Scientist: The target is the C_GCAxxG_C_C family protein from a Spirochaetaceae bacterium: MNQNSLRSQTLSQIVEGRINKQRDLNCAETILYAANIAYNLELPHPALKLAAGFGGGMGVDSACGVLTGASMVFSAMFVKERGHESDRVKELNREYFERMRHILGHIDCAPIKERWRDETDGCLPVMVEAARVLEEIIDRELPQ

The starting nanobody, numbered sequentially along its chain, is: EVQLVESGGGLVQAGGSLRLSCVASGILFIQSKLAWYRQPPGNERDWVATIFFAITRYADSVKGRFTVSRDNAKNTLYLQMNSLEPEDTATYYCWDDDEKIWGQGTLVTVSS

Predicted structure:
Amino acid sequence: MNQNSLRSQTLSQIVEGRINKQRDLNCAETILYAANIAYNLELPHPALKLAAGFGGGMGVDSACGVLTGASMVFSAMFVKERGHESDRVKELNREYFERMRHILGHIDCAPIKERWRDETDGCLPVMVEAARVLEEIIDRELPQ
Amino acid sequence: EVQLVESGGGLVQAGGSLRLSCVASGILFIQSKLAWYRQPPGNERDWVATIFFAITRYADSVKGRFTVSRDNAKNTLYLQMNSLEPEDTATYYCWDDDEKIWGQGTLVTVSS
């Protein structure tokens, strides 16, 4: 069996495989950790753990962790030095949030959980959709 | 300032293999959108392959024969070319899509 083909999973495949349960991750961590694997971002643990604070709508049921986790992925991939170097990362965030609002009906953690939470898998359906949209946007940003 | 220097070109028989290198000087190599292009004699530059983090894309004419890869510790982009054909004869160029900079090129000649 080819070990490299088993490790060549897409972002959405890694999330579908329940990395959140395997590693006991919140939604924001799930998105960032999965992207780190899928895209080989080489993020060190001190950077990865910064996602921990965004789970549960940052503790106040504000913006869903899948959205804030995706913002961290855009930062890792498309920001060279700092956020004010261009408008690009804000444009990517705006598009992602708008598409996710359309799909989920909400941006905030509490209403998303109420509508989308699965009794068995929790917020996994939300995380899978978040991964698919994120994957589509990243693929588009590659020249040719 | 980013500079790109290709090497590894040469004369090779059809069916053979060759590995090209492109050494980048500058910062943020890991975040760069890098590509290989080639210019056959008397023709326009054609896209060959692109790499961005772990994402790779290939022109149809080279899929399955060429592999783009990178070594971030060495700031080096590679193009492994297998099963070479005379039609692969070209000057191969490294391209940084973020900085819009070309390397000087390295000539690959594939003989029958």
């Amino acid at each position: 069996m080819n070990q490299n083909s088993l490790r060549s999973q897409t972002l959405s495949q890694i999330v579908e495989g329940r990395i959140n349960k395997q590693r006991d991750l919140n939604c924001a961590e799930t998105i960032l950790y999965a992207a780190n694997i899928a895209y080989n971002l080489e993020l060190p643990h001190p950077a990865l753990k910064l996602a921990a604070g965004f789970g549960g709508g940052m503790g106040v049921d504000s913006a869903c962790g899948v959205l804030t986790g995706a913002s961290m992925v855009f930062s890792a991939m498309f920001v060279k030095e700092r956020g004010h170097e261009s408008d690009r990362v804000k444009e990517l965030n705006r598009e992602y949030f708008e598409r996710m609002r359309h799909i989920l009906g909400h941006i905030d953690c509490a209403p998303i959980k109420e509508r989308w939470r699965d009794e068995t898998d929790g917020c996994l359906p939300v995380m899978v959709e978040a991964a698919r949209v994120l994957e589509e946007i990243i693929d588009r940003e590659l020249p040719q | 300032e980013v500079q790109l220097v290709e090497s590894g070109g040469g004369l090779v028989q059809a069916g053979g293999s060759l590995r090209l290198s492109c050494v980048a000087s500058g910062i943020l190599f890991i975040q760069s959108k890098l590509a290989w292009y080639r210019q056959p004699p008397g023709n326009e530059r054609d896209w060959v392959a692109t790499i961005f983090f772990a994402i790779t894309r290939y022109a149809d004419s080279v899929k399955g024969r060429f592999t783009v890869s990178r070594d971030n510790a060495k700031n080096t982009l590679y193009l492994q070319m297998n099963s070479l054909e005379p039609e692969d004869t070209a000057t191969y160029y490294c391209w940084d899509d973020d900085e819009k900079i070309w390397g000087q090129g390295t000539l690959v000649t594939v003989s029958s």

Colleague: Every structure and outcome here reflects a model's prediction of the interface, not a laboratory measurement.

Scientist: What does I30R, in the binder's CDR1, do?

Colleague: It gives a better predicted binder and becomes the reference, the design to beat. Isoleucine merely rests against target E42, whereas arginine forms a salt bridge with it, which probably suits this acidic loop residue better. Elsewhere, binder T50 gains contact with target P143, and binder K33 loses its hydrogen bond to the backbone of target E141.

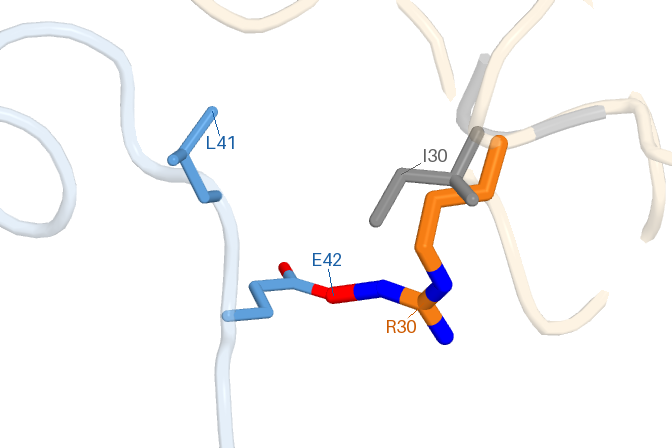
I30R beside target L41 and E42, with the old side chain gray, the new one orange and target residues blue. In every panel, a dashed line is a polar contact in that particular model; the discussion ignores those that don't recur across predictions.

Scientist: What about R30K, with I55W in CDR2 and E99W in CDR3?

Colleague: That mutant is far less likely to bind, by the model, and is dropped. In the reference, R30 and E99 pair with target E42 and K80, and I55 lies against target Y39 and L142. The mutant cannot be placed reliably. Bulky tryptophans may crowd the interface, but no single mutation can be blamed.

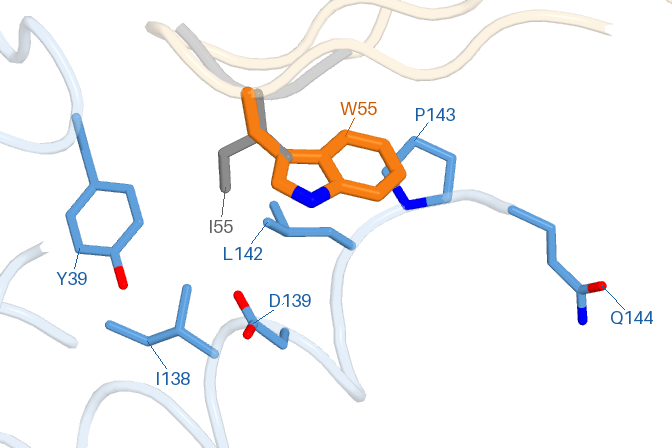
I55W with target Y39, L142 and nearby residues.

Scientist: And L28F in CDR1 with D98S in CDR3?

Colleague: The pair makes a poorer predicted binder, so the reference stays. Phenylalanine keeps leucine's contact with target K80 and reaches E81, and binder K33 regains its bond to target E141. However, serine only grazes target K80, where aspartate sat against it. Losing an acid beside that lysine may outweigh the gains, though the mutations aren't separated.

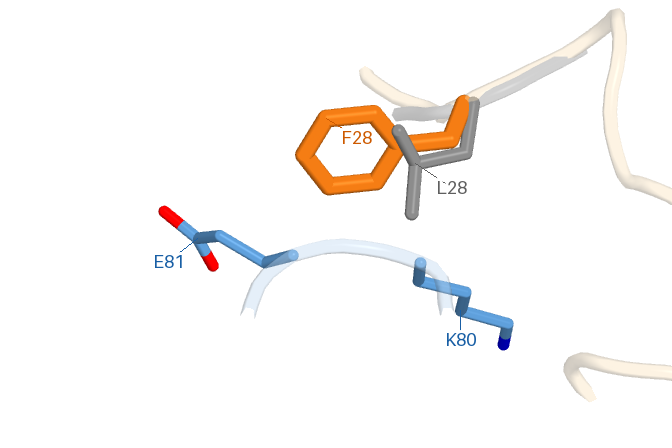
L28F beside target K80 and E81.

Scientist: How do F53Y, A54Y and R57Y fare together in CDR2?

Colleague: Binding becomes much less likely, by the model, and none is kept. Binder F53 normally nestles against target Y39, L41 and M77, while A54 bonds backbone to backbone with that Y39. Binder R57 forms a salt bridge with target D139 and hydrogen bonds to the backbone of D139 and Q144. No dependable arrangement emerges for the mutant, so a poor fit of the added bulk and hydroxyls is only a guess.

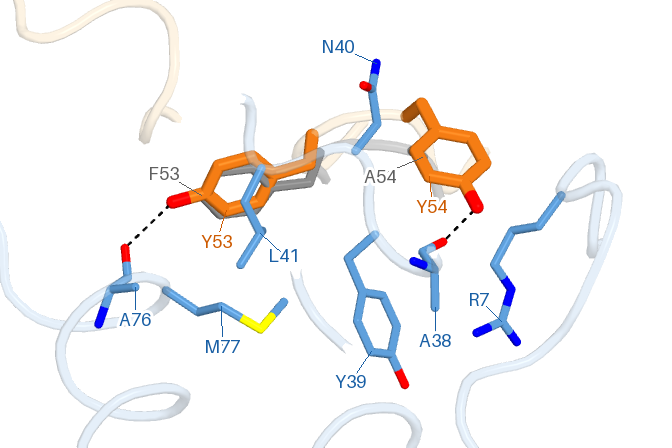
F53Y and A54Y among target residues including Y39, L41 and M77.

Scientist: What happens with R30G alone?

Colleague: It is a poorer predicted binder, and arginine stays. Glycine has no lasting contact with the target, so the salt bridge to E42 disappears, as does binder T50's contact with target P143. This supports the idea that arginine's reach and charge are useful here.

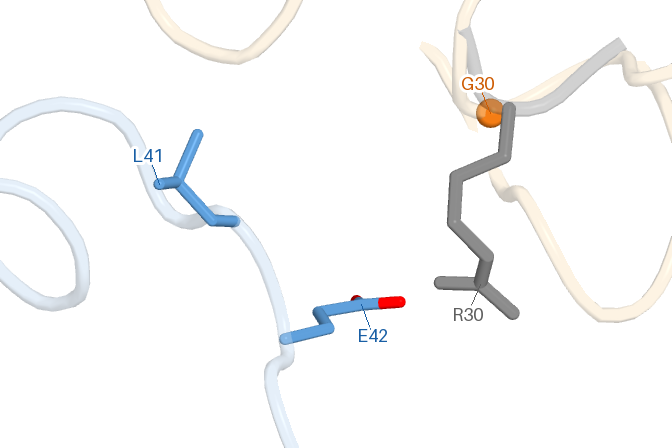
R30G beside target L41 and E42.

Scientist: Suppose F53I and R57I are combined with D97E in CDR3?

Colleague: The model makes that mutant far less likely to bind, so it is set aside. I53 still touches target L41 and M77 but loses Y39, and binder A54's backbone bond to that tyrosine goes too. I57 lies against target P143 and Q144 without arginine's polar bonds, and E97 lets go of target P143. CDR1 gains some contacts, but binder Q31 loses its bond to target V79. A disturbed CDR2 is a plausible cause.

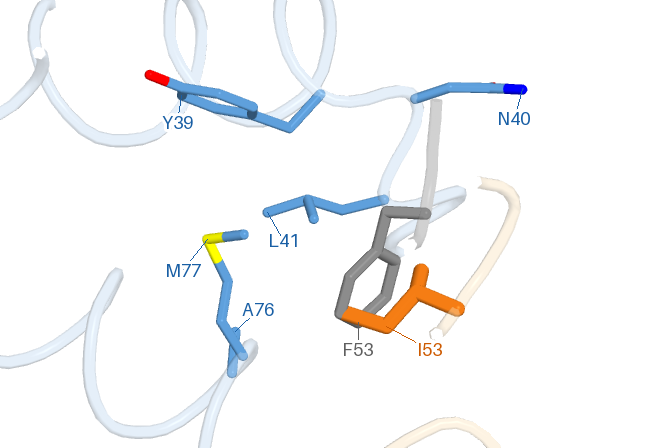
F53I with target Y39, N40, L41, A76 and M77.

Scientist: What about K33R in CDR1, plus I55L and E99D?

Colleague: Predicted binding is about the same, and the reference is unchanged. R33 hydrogen bonds to the backbone of target E141, which lysine only brushed, and L55 preserves the contacts with target Y39 and L142. The shorter D99 loses the salt bridge to target K80. Gains and losses may cancel.

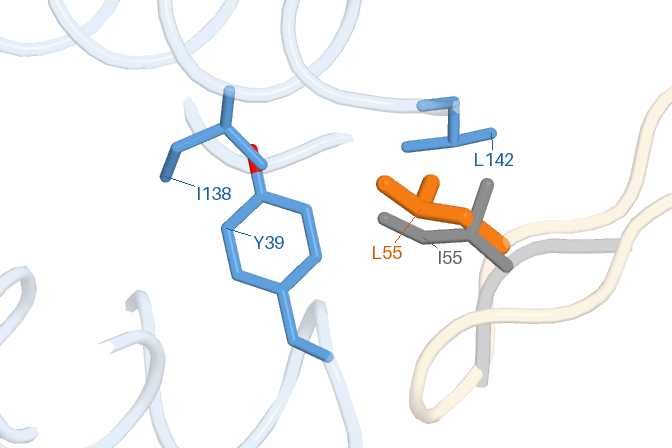
I55L beside target Y39, I138 and L142.

Scientist: And L28I with K33Q?

Colleague: By the model, this mutant is about as likely to bind as the reference, and it isn't adopted. Isoleucine touches target K80 as leucine did. Q33 settles against target P143 while binder T50 loses contact there, which looks like an even trade.

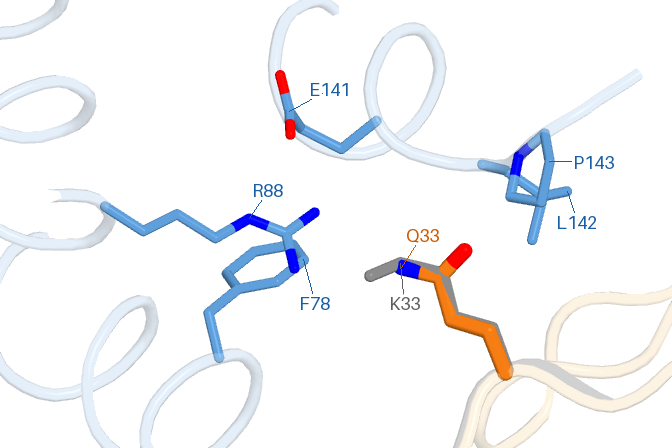
K33Q with target F78, R88, E141, L142 and P143.

Scientist: What comes of Q31N in CDR1 together with R57L?

Colleague: A better predicted binder, which becomes the reference. N31 keeps glutamine's hydrogen bond to the backbone of target V79 and adds one from its own backbone to K80. Binder S32 also bonds to that lysine, and binder T50 to the backbone of target P143. L57 gives up arginine's polar bonds but still lies against target L142 and Q144. The shorter asparagine may let CDR1 sit closer, although either mutation could be responsible.

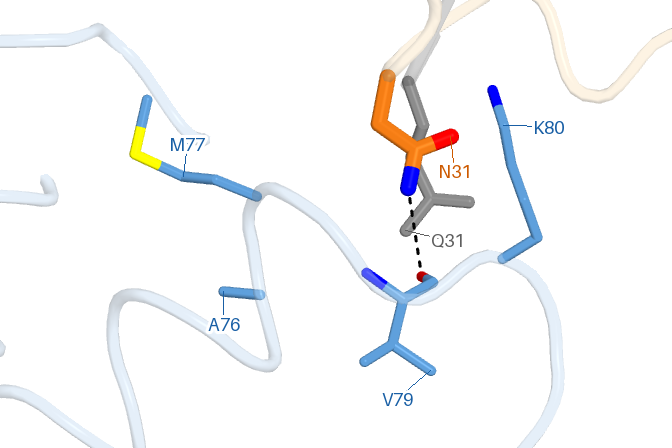
Q31N beside target A76, M77, V79 and K80.

Scientist: What does L28I do by itself on this reference?

Colleague: It leaves the predicted chance of binding essentially level, so leucine stays. I28 keeps the contact with target K80, adds a backbone hydrogen bond to it and reaches E81. The contacts don't explain why these additions bring no benefit.

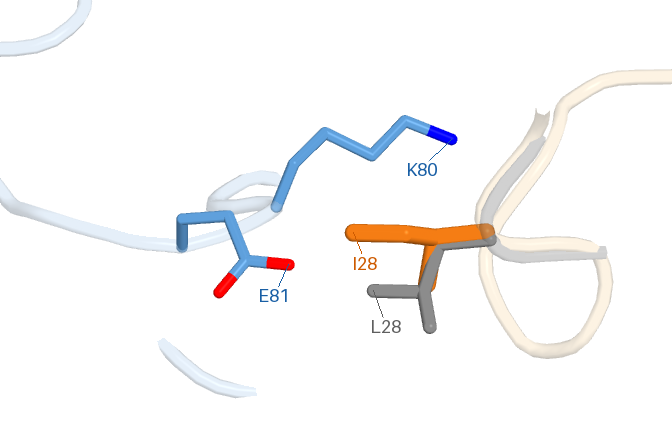
L28I beside target K80 and E81.

Scientist: How about N31E and K33M?

Colleague: That is a much poorer predicted binder and is discarded. In the reference, N31 bonds to target V79 and K80, and K33 leans on target L142 and P143. The mutant's placement is too uncertain to read. Glutamate's side chain cannot donate a hydrogen bond to a backbone carbonyl as asparagine and glutamine can, which may matter, but methionine could contribute too.

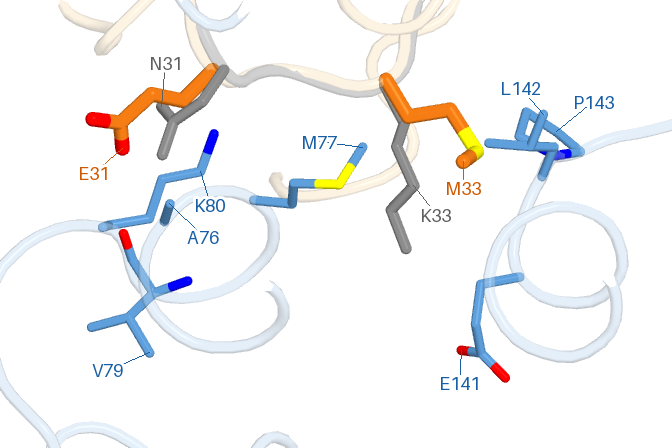
K33M and N31E laid onto the earlier design's pose, near target V79, K80, L142 and P143.

Scientist: And the combination of L28I, K33R and L57K?

Colleague: It is more likely to bind, by the model, and all three mutations enter the reference. K57 restores a salt bridge to target D139 while staying against L142 and Q144. R33 bonds to the backbone of target E141, though it approaches the like charge of target R88. I28 again bonds to target K80 and touches E81. Since L28I alone made little difference, the gain may come from the other mutations or from the combination.

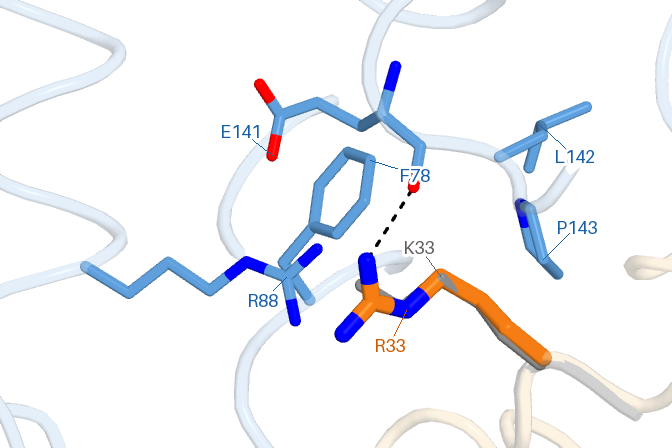
K33R with target F78, R88, E141, L142 and P143.

Scientist: What is the effect of F52P in CDR2?

Colleague: The predicted likelihood of binding falls sharply, so phenylalanine stays. Its ring sits against target M77, F78 and L142, a hydrophobic patch, and with proline the model finds no convincing fit. Proline removes the ring and restricts the backbone, and either could explain the loss.

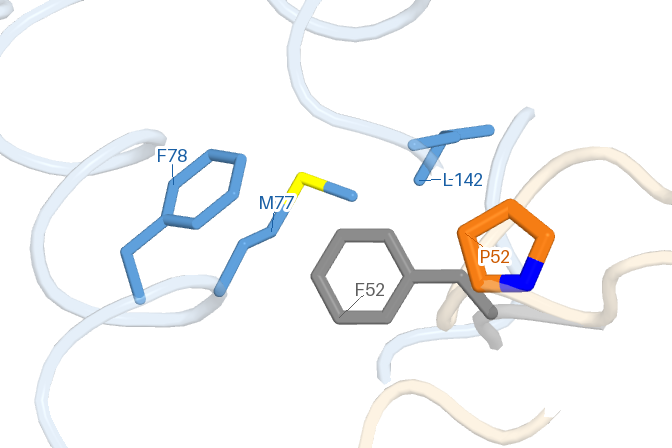
F52P laid onto the earlier design's pose, beside target M77, F78 and L142.

Scientist: And T50Y, in the same loop?

Colleague: This mutant is a far poorer predicted binder and isn't kept. Tyrosine still touches target P143 but loses threonine's hydrogen bond to its backbone. Binder R33 also loses contact with target L142, and binder N31's bonds rearrange. The large ring probably unsettles a spot suited to a small hydroxyl side chain.

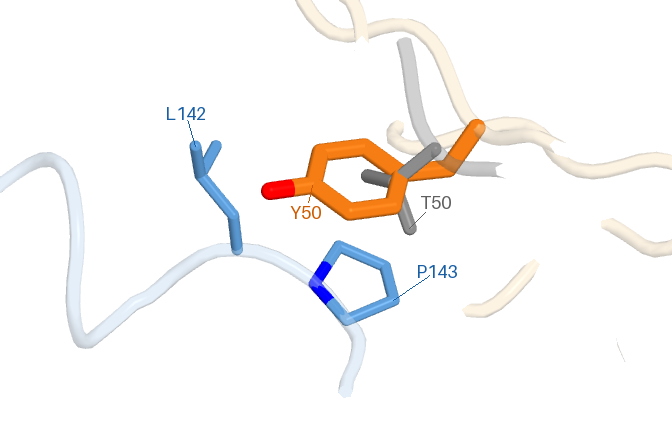
T50Y beside target L142 and P143.

Scientist: What about F52Y with D98E?

Colleague: Together they make binding far less likely, by the model, and the reference stands. F52 covers the hydrophobic patch and D98 now forms a salt bridge with target K80, but the mutant yields no trustworthy complex. Burying a hydroxyl in that patch could be costly, or the longer acid could fit badly.

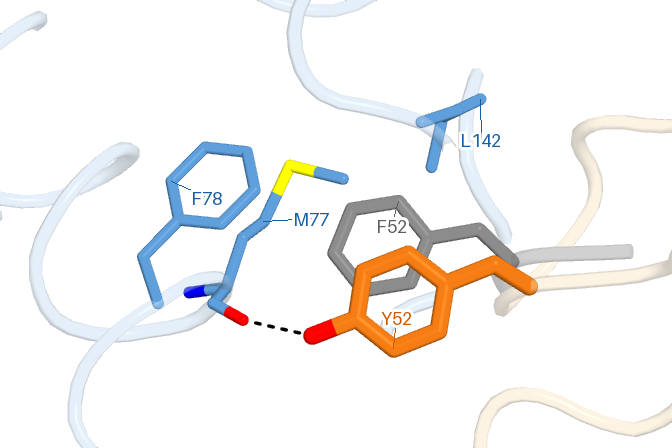
F52Y beside target M77, F78 and L142.

Scientist: What does S32T in CDR1 do?

Colleague: It gives a comparable predicted binder, so serine is retained. Both residues hydrogen bond to target K80, suggesting that the extra methyl group is tolerated. Binder R33 gains a salt bridge with target E141, without evident benefit.

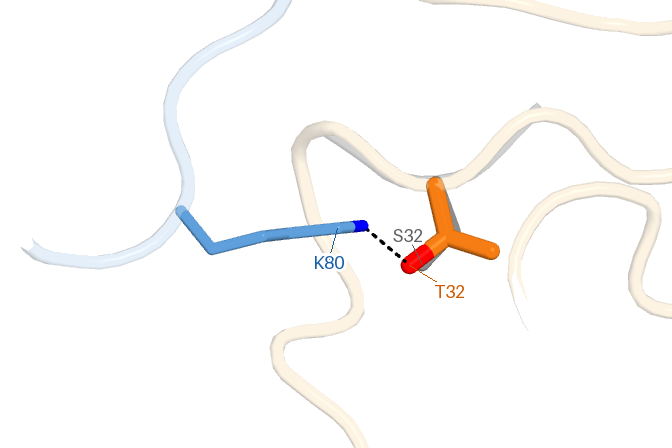
S32T beside target K80.

Scientist: Which design is best overall?

Colleague: The one carrying L28I, I30R, Q31N, K33R and R57K relative to the start. It is a far better predicted binder than the starting nanobody, with a confidently modelled interface: EVQLVESGGGLVQAGGSLRLSCVASGIIFRNSRLAWYRQPPGNERDWVATIFFAITKYADSVKGRFTVSRDNAKNTLYLQMNSLEPEDTATYYCWDDDEKIWGQGTLVTVSS

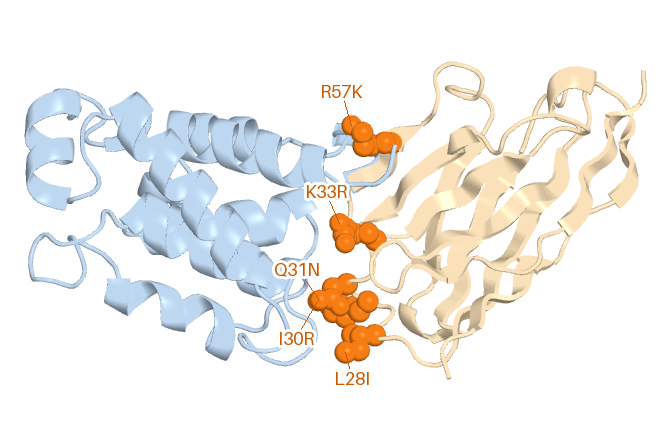
The whole final complex, with the target pale blue, the binder pale orange and side chains that differ from the start as orange spheres.

Scientist: So what does this target want from a binder?

Colleague: The predictions favor a hydrophobic CDR2 centre, with binder F52, F53 and I55 covering target Y39, L41, M77, F78 and L142. Small residues sit alongside: binder A54 and T50 bond to the backbone of target Y39 and P143, respectively.

Around that centre, they favor complementary polar groups. Binder R30 facing target E42 has the most direct support. Binder K57 facing target D139, and R33 reaching the backbone of target E141, are supported only in combination. Target K80 is surrounded by binder I28, the short amide of N31, a hydroxyl residue at 32 and the acid D98.

The predictions argue against glycine at binder position 30, tyrosine at 50 and proline at 52. With less certainty, since these came in combinations, they also disfavor new tyrosines or tryptophans across CDR2, losing the ring at 53 and an acid at 31. Extra contacts alone do not ensure a better predicted binder.